Our target is a DUF4019 domain-containing protein from Vibrio: MLNEQTATRLDVQQNDSLQWLKIVDLQHYQQSWEKASDYFQSQISQSDWVDAVSAVRSSIGELVSRDITMSKPVTPLSDAPEGEYNQCQYKSTFSQGEFIETVTLLKENGDWKVVGYFVK

Our starting point is this 64-residue minibinder: MKKILKILEKKGFEVIEYEKDDYRIYVVKKKGNNPLLKFVYDKKTKKEEAYFYFGPPFYEDFFQ

Predicted starting complex, target first:
């Protein structure tokens, strides 16, 4: 019971984050933009997103492994829409190196949607 | 990393290069957009860090 409630909330947010990342891993970049939040879509055109993310992913190579290291609520800066935000962070190995991936989610109309993606 | 910069320049992105102290910094953006990528090269340690980031600057603690 106790772990089910917590696991269900974490599973939903982590599932939404991983689901989006799988779209990116499959190189379905147009779809990754289509599945992102309305805010995400308002900040970058689909073609610019495809150009940017494809360039990064072609440079770091193919995914080998991905392990979540953090999932927690975050507070946005003043320029972001008001709402509930969560960040999921991963330690990820791609064929060209090890990276830290961070996916930021916003709850829009009851659904968790991606508003940010960071790779270091 | 320079491969990424060349690809994005061919796609019409602007690359802004500047130096601060012992660092050389590359910022990639498209006109009117937030920065998409930041490379920091530490000239003393010869260490490179790349930041592909898209999104509002609300998770500054995780990217600095």
């Amino acid at each position: 019971m106790l772990n089910e409630q917590t696991a269900t909330r974490l599973d939903v947010q982590q599932n939404d984050s991983l689901q989006w990342l799988k779209i990116v891993d499959l190189q379905h970049y147009q779809q990754s933009w289509e599945k992102a939040s309305d805010y995400f879509q308002s900040q970058i055109s689909q073609s610019d997103w495809v150009d940017a993310v494809s360039a990064v992913r072609s440079s770091i190579g193919e995914l080998v492994s991905r392990d979540i290291t953090m999932s927690k609520p975050v507070t946005p800066l003043s320029d972001a829409p008001e709402g509930e935000y969560n960040q999921c962070q991963y330690k990820s190995t791609f064929s060209q190196g090890e990276f830290i991936e961070t996916v930021t989610l916003l709850k829009e109309n009851g659904d968790w949607k991606v508003v940010g993606y960071f790779v270091k | 990393m320079k491969k990424i910069l060349k690809i994005l320049e061919k796609k019409g992105f602007e690359v802004i290069e500047y130096e601060k102290d012992d660092y050389r910094i590359y910022v990639v953006k498209k006109k009117g957009n937030n920065p998409l990528l930041k490379f920091v090269y530490d000239k003393k340690t010869k260490k490179e860090e790349a930041y592909f980031y898209f999104g509002p600057p609300f998770y500054e603690d995780f990217f600095q």

The site spans target helices carrying Phe40, Asp48, Asp51 and Val56, a strand from Val115 to Lys120, and a loop around Leu77. The binder lays its first helix against the helical face and pairs its fourth strand with that target strand. Every structure and binding outcome here is a computational estimate, and none has been measured.

## Mutant 1: positions 35 and 53

Our calculations indicate that changing proline 35 to phenylalanine and tyrosine 53 to aspartate strongly favors complex formation. In a binder loop, Pro35 has no lasting contact, whereas Phe35 reaches the target's Ile44. Strand position 53 touches the target's Phe118 either way. The added hydrophobic contact is a plausible cause, though the changes arrive together. Both go into the current lead.

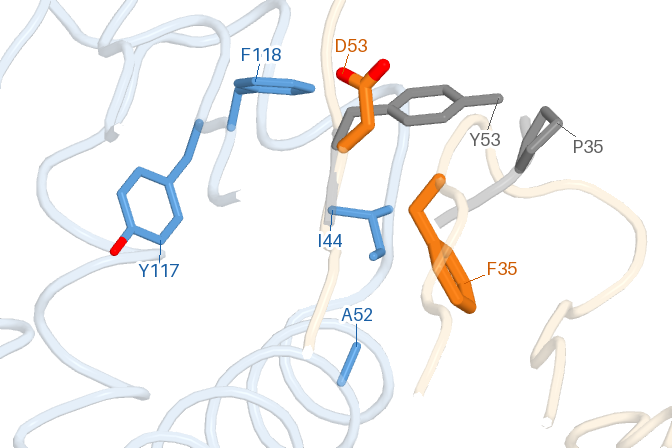
Proline 35 to phenylalanine and tyrosine 53 to aspartate near target Ile44 and Phe118, with old side chains gray, new ones orange and target residues blue. Here and below, any dashes link polar atoms that lie close in one sampled model; the discussion ignores those that don't recur across predictions.

## Mutant 2: positions 51 and 59

Binding-wise, the variant with tyrosine 51 to lysine and tyrosine 59 to lysine is predicted to be impaired. Strand position 51 keeps the target's Phe118 but loses Lys120, perhaps through charge repulsion. In the binder's second helix, Lys59 keeps the target's Leu77 and adds Thr75. We keep both tyrosines.

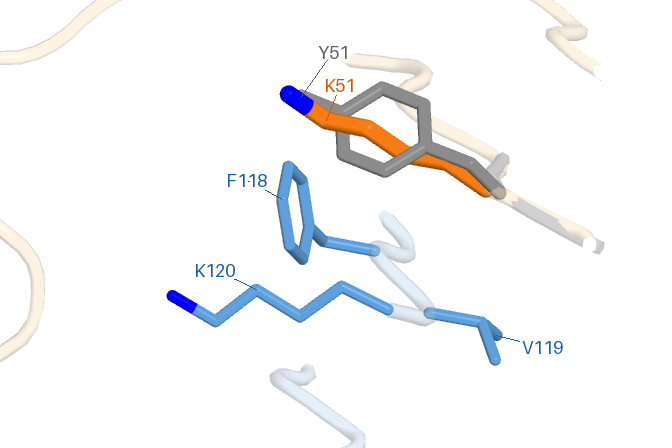
Tyrosine 51 to lysine, with target Phe118, Val119 and Lys120.

## Mutant 3: positions 11 and 30

If we change lysine 11 to tyrosine and lysine 30 to asparagine, the binder is expected to bind far worse. In the current lead, these helix and loop lysines form salt bridges with the target's Asp51 and Asp48, respectively. The mutant cannot be placed reliably, possibly because it no longer complements that acidic patch, so we drop it.

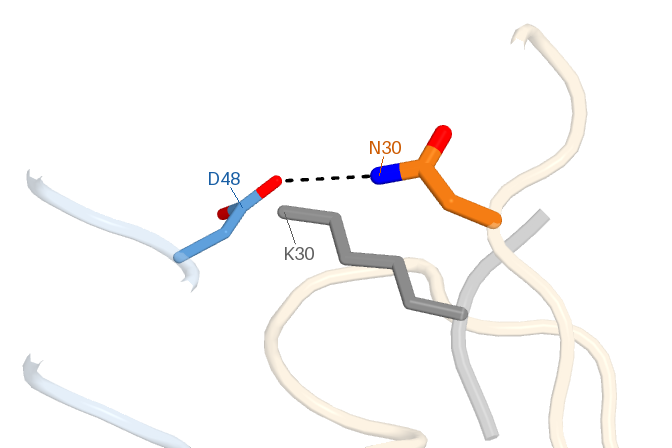
Lysine 30 to asparagine, with target Asp48.

## Mutant 4: position 54

If phenylalanine 54 to isoleucine is introduced, the computed verdict is improvement. This strand residue still nestles against the target's Phe40, Gln43 and Ile44 and keeps its backbone hydrogen bond to Tyr117, while trading contact with Trp49 for packing against Tyr117. A branched, strand-friendly side chain may fit better than a ring. Ile54 joins the current lead, although binder Lys11 loses its salt bridge.

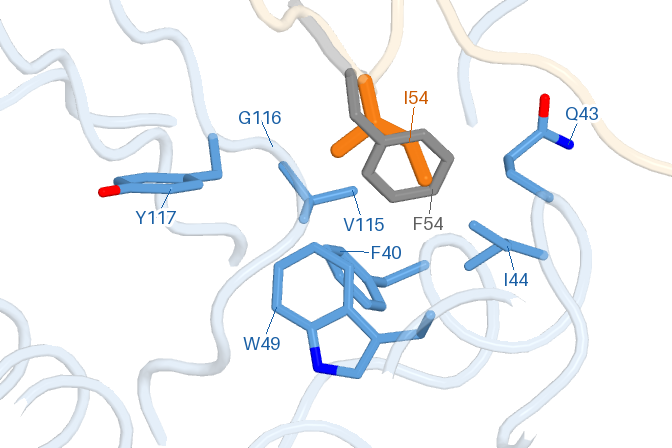
Phenylalanine 54 to isoleucine, with target Phe40, Gln43, Ile44, Trp49 and Tyr117.

## Mutant 5: position 51

Taken alone, tyrosine 51 to lysine seems, in the model, to hurt binding badly. Binder Tyr51 rests on the target's Lys120, and its replacement leaves no trustworthy complex. A ring can lie along a lysine's hydrocarbon stem, whereas another positive charge may be repelled. Tyr51 stays.

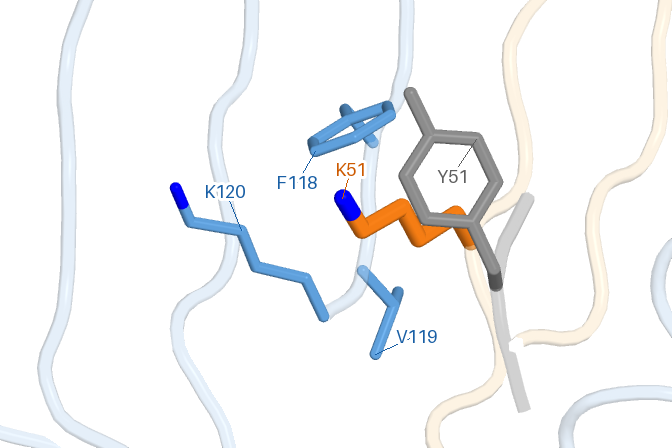
Tyrosine 51 to lysine, beside target Phe118, Val119 and Lys120.

## Mutant 6: position 56

Our calculations indicate that proline 56 to lysine strongly disfavors complex formation. Pro56, in the loop after the binder's fourth strand, tucks against the target's Tyr39, Ala80 and Val115. Lysine holds none of these, and the backbone hydrogen bond from binder Phe52 to target Val119 disappears. We keep the proline, whose compact ring probably suits this nonpolar spot.

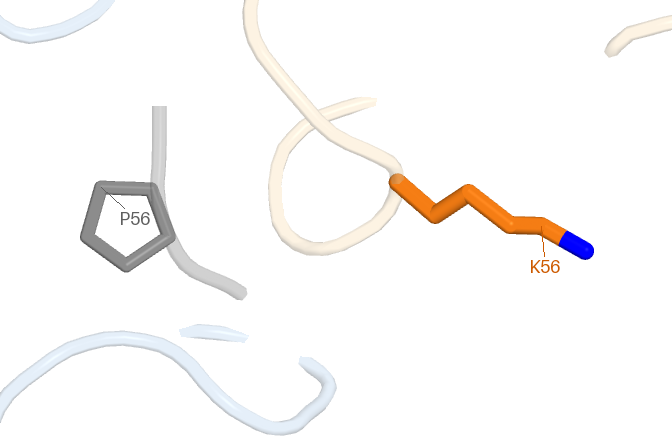
Proline 56 to lysine, with the old binder overlaid on the new pose and no target residue near enough to draw.

## Mutant 7: position 11

Binding-wise, the lysine 11 to asparagine variant is predicted to be severely impaired. Even without its salt bridge, binder Lys11 leans on the target's Asp51, and with asparagine we get no dependable placement. The shorter, neutral side chain may lack both reach and attraction. Lys11 remains.

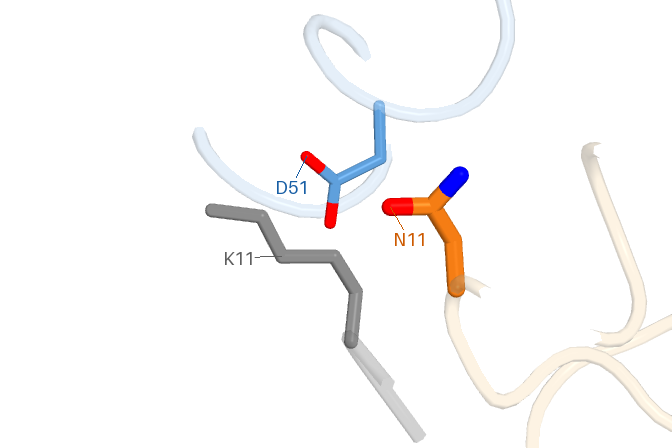
Lysine 11 to asparagine, with target Asp51.

## Mutant 8: position 63

If we change phenylalanine 63 to tyrosine, the binder is expected to bind about equally well. This second-helix residue leaves the target's Met70, Lys72, Gln87 and Gln89 for Phe118, which suggests that its exact resting place matters little. The current lead stands.

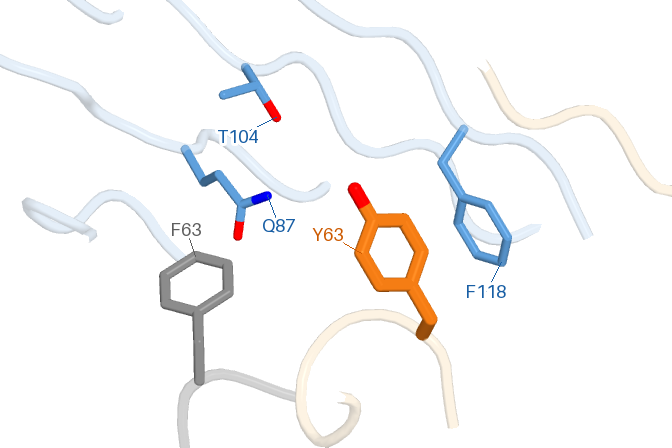
Phenylalanine 63 to tyrosine, with the old binder overlaid on the new pose, near target Gln87, Thr104 and Phe118.

## Mutant 9: position 11

If lysine 11 to arginine is introduced, the computed verdict is essentially no change. Binder Arg11 keeps the contact with the target's Asp51 and restores the salt bridge. A long, positive side chain seems to be what counts, with little extra from the bridge itself. We stay with lysine.

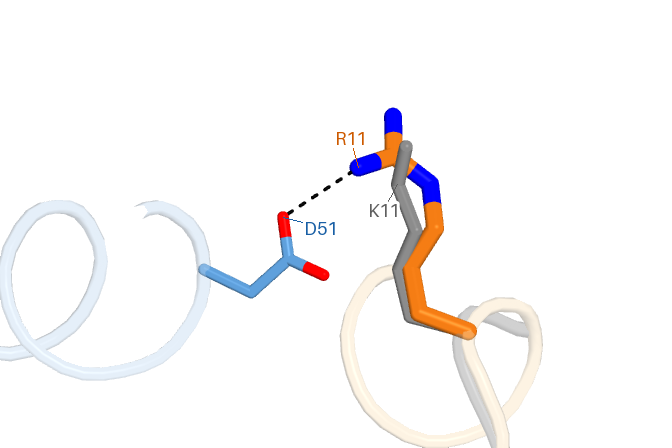
Lysine 11 to arginine, with target Asp51.

## Mutant 10: positions 13, 54 and 58

Together, phenylalanine 13 to alanine, isoleucine 54 to tryptophan and phenylalanine 58 to serine seem, in the model, to hurt binding greatly. The binder's loop rings normally cover the target, Phe13 at Asp48 and Asp51, and Phe58 at Val74 through Pro76, Tyr85 and Thr104. Both are stripped away, while tryptophan may crowd the space by the target's Phe40. With no credible complex, we cannot divide the blame, and we keep none of them.

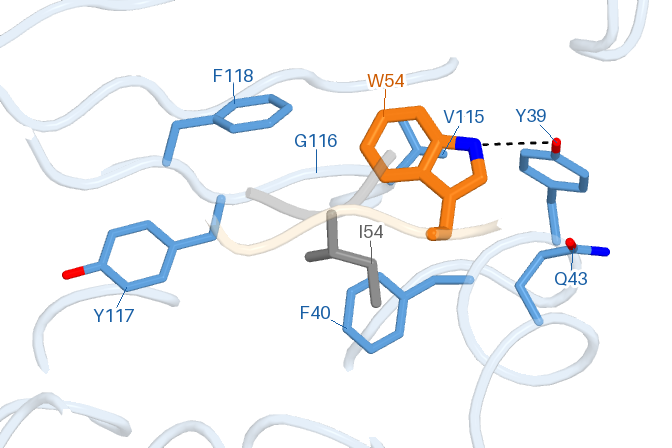
Isoleucine 54 to tryptophan, with target Tyr39, Phe40, Gln43 and Tyr117.

## Mutant 11: position 64

Our calculations indicate that glutamine 64 to aspartate strongly disfavors complex formation. The binder's terminal glutamine only grazes the target's Phe118, and aspartate finds no regular partner. The contacts do not explain so large an effect. Gln64 stays.

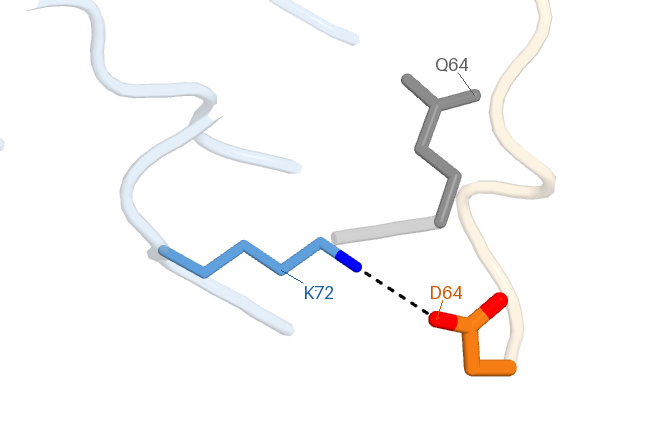
Glutamine 64 to aspartate, with the old binder overlaid on the new pose, near target Lys72.

## Mutant 12: position 56

Binding-wise, the proline 56 to tryptophan variant is predicted to be heavily impaired. Like lysine, tryptophan gives up the target's Tyr39, Ala80 and Val115, and binder Phe52 again loses its backbone bond to target Val119. Hydrophobicity alone seems insufficient, so proline's size or rigidity probably matters. We retain it.

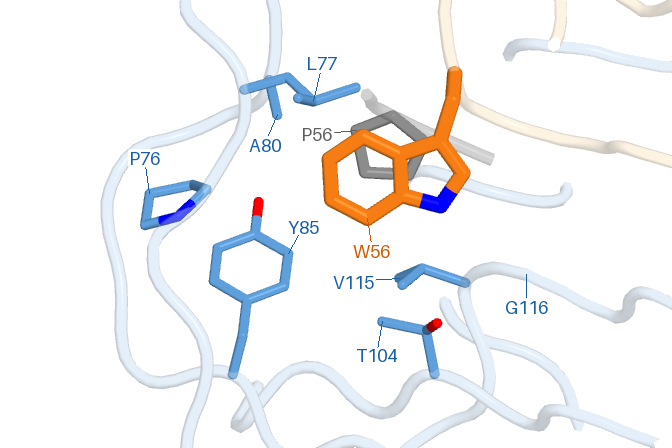
Proline 56 to tryptophan, with target Leu77, Ala80, Tyr85 and Val115.

## Mutant 13: position 49

If we change glutamate 49 to arginine, the binder is expected to bind better. In the current lead, this strand glutamate has no persistent contact. Arginine hydrogen-bonds to the target backbone at Glu98 and Lys120 and lies against Phe99. Its length and hydrogen-bond donors probably let it use groups that glutamate cannot. Arg49 is carried forward.

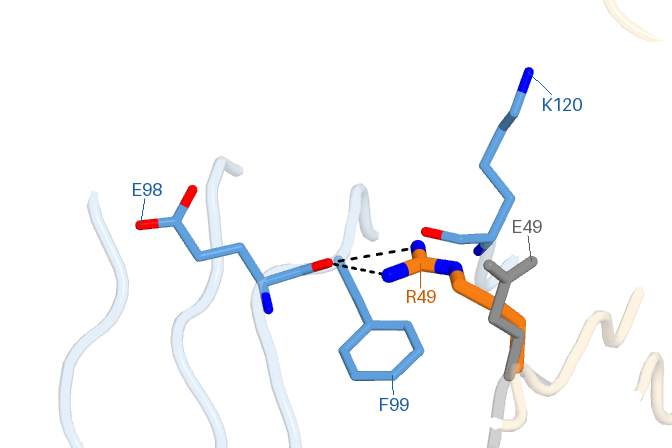
Glutamate 49 to arginine, with target Glu98, Phe99 and Lys120.

## Mutant 14: position 34

If asparagine 34 to glutamate is introduced, the computed verdict is major impairment. Binder Asn34 ties its loop to the target's Gln43 through backbone and side-chain hydrogen bonds, and the mutant has no convincing placement. A longer, charged side chain may spoil that geometry. Asn34 is kept.

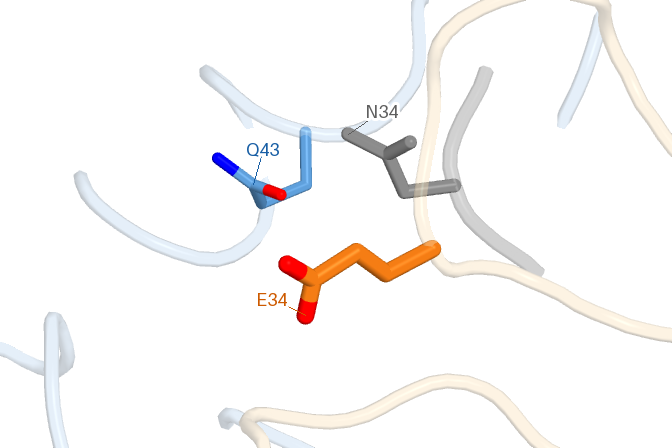
Asparagine 34 to glutamate, with target Gln43.

## Mutant 15: positions 51, 54 and 61

Combined, tyrosine 51 to lysine, isoleucine 54 to valine and aspartate 61 to asparagine seem, in the model, to hurt binding sharply. Binder Lys51 shifts from the target's Lys120 to Phe118. The smaller Val54 loses the target's Gln43 and Tyr117, backbone bond included. Helix position 61, previously unengaged, gains a hydrogen bond to target Gln87 and touches Phe118. Lys51 was costly alone, so the other changes are hard to judge. The current lead holds.

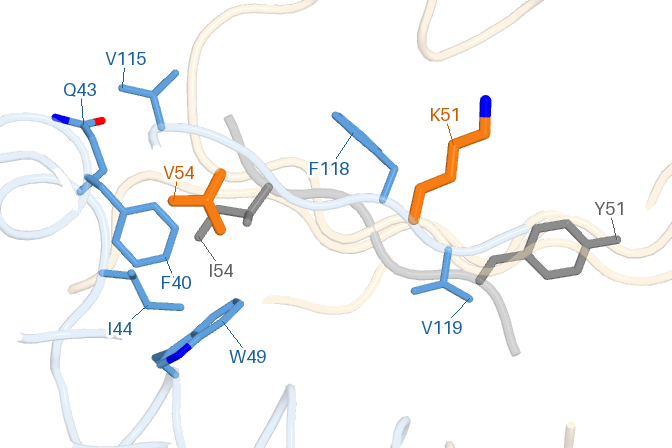
Isoleucine 54 to valine and tyrosine 51 to lysine, with target Phe40, Gln43, Ile44 and Phe118.

## Mutant 16: positions 37, 39 and 52

Our calculations indicate that leucine 37 to isoleucine, phenylalanine 39 to leucine and phenylalanine 52 to leucine together strongly disfavor complex formation. Among these binder strand residues, Ile37 sits more firmly on the target's Ala52 and Val56, and Leu52 still meets Trp49, Val56 and Tyr117. Position 39, however, loses the target's Ala55 and Ser59. Shrinking the rings may leave gaps, though no change is isolated. We discard all three.

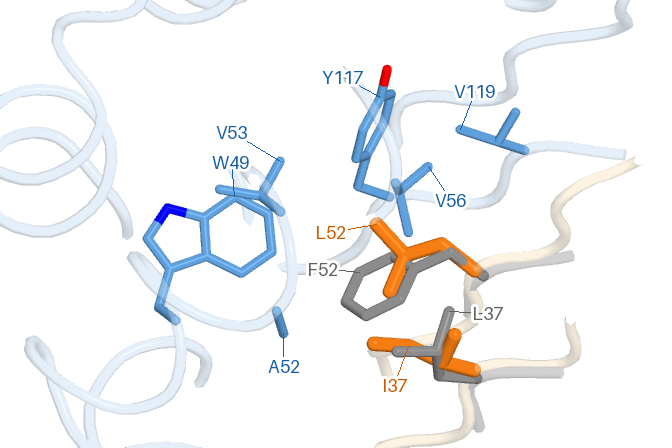
Phenylalanine 52 to leucine and leucine 37 to isoleucine, with target Trp49, Ala52, Val56 and Tyr117.

## Mutant 17: positions 48, 50 and 53

Binding-wise, the variant with glutamate 48 to valine, alanine 50 to proline and aspartate 53 to tyrosine is predicted to be improved. Along the binder's fourth strand, Pro50 settles onto the target's Val56, Ile60 and Phe99, where alanine made only glancing contacts. Val48 brushes target Ser59 and Phe99, which glutamate did not, and position 53 stays on Phe118. Fuller nonpolar packing may explain the gain, but the credit is shared. All three are adopted.

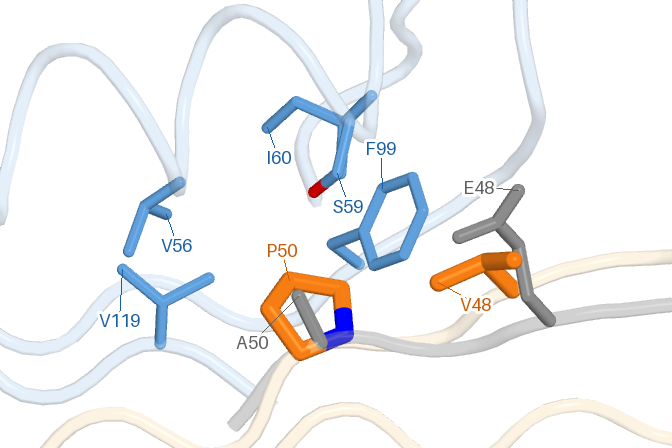
Alanine 50 to proline and glutamate 48 to valine, with target Val56, Ser59, Ile60 and Phe99.

## What this target wants

That mutant is our best design overall: MKKILKILEKKGFEVIEYEKDDYRIYVVKKKGNNFLLKFVYDKKTKKVRPYFYIGPPFYEDFFQ

It differs from the start by Phe35, Val48, Arg49, Pro50 and Ile54, and is predicted to bind far better, with a confidently modelled interface.

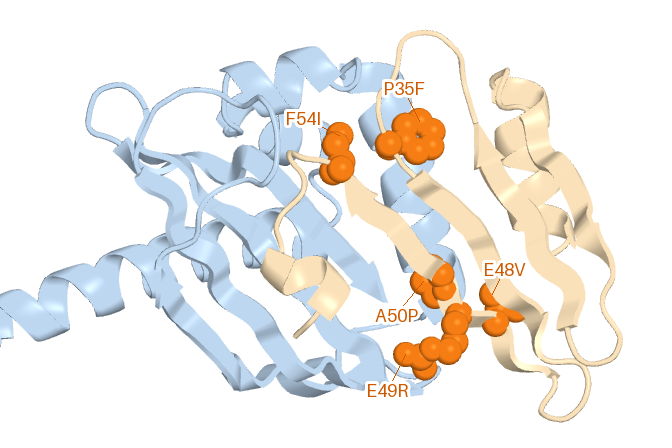
The final complex, with the target pale blue, the binder pale orange and side chains that differ from the start as orange spheres.

The predictions favor a binder strand paired with the target's Tyr117 and Val119. Along it, they favor arginine at 49 reaching the target backbone, tyrosine at 51 over target Lys120, and isoleucine at 54 beside target Phe40. They also favor proline at 56, asparagine at 34 for target Gln43, and lysine or arginine at 11 facing target Asp51.

On evidence from combined changes only, they support binder phenylalanines at 13, 35, 39, 52 and 58, proline at 50, and lysine at 30 opposite target Asp48. Binder position 63 tolerates either ring tried.

The predictions argue against lysine at binder position 51, long or bulky residues at 56, a short neutral one at 11, and acidic ones at 34 or, for unexplained reasons, 64.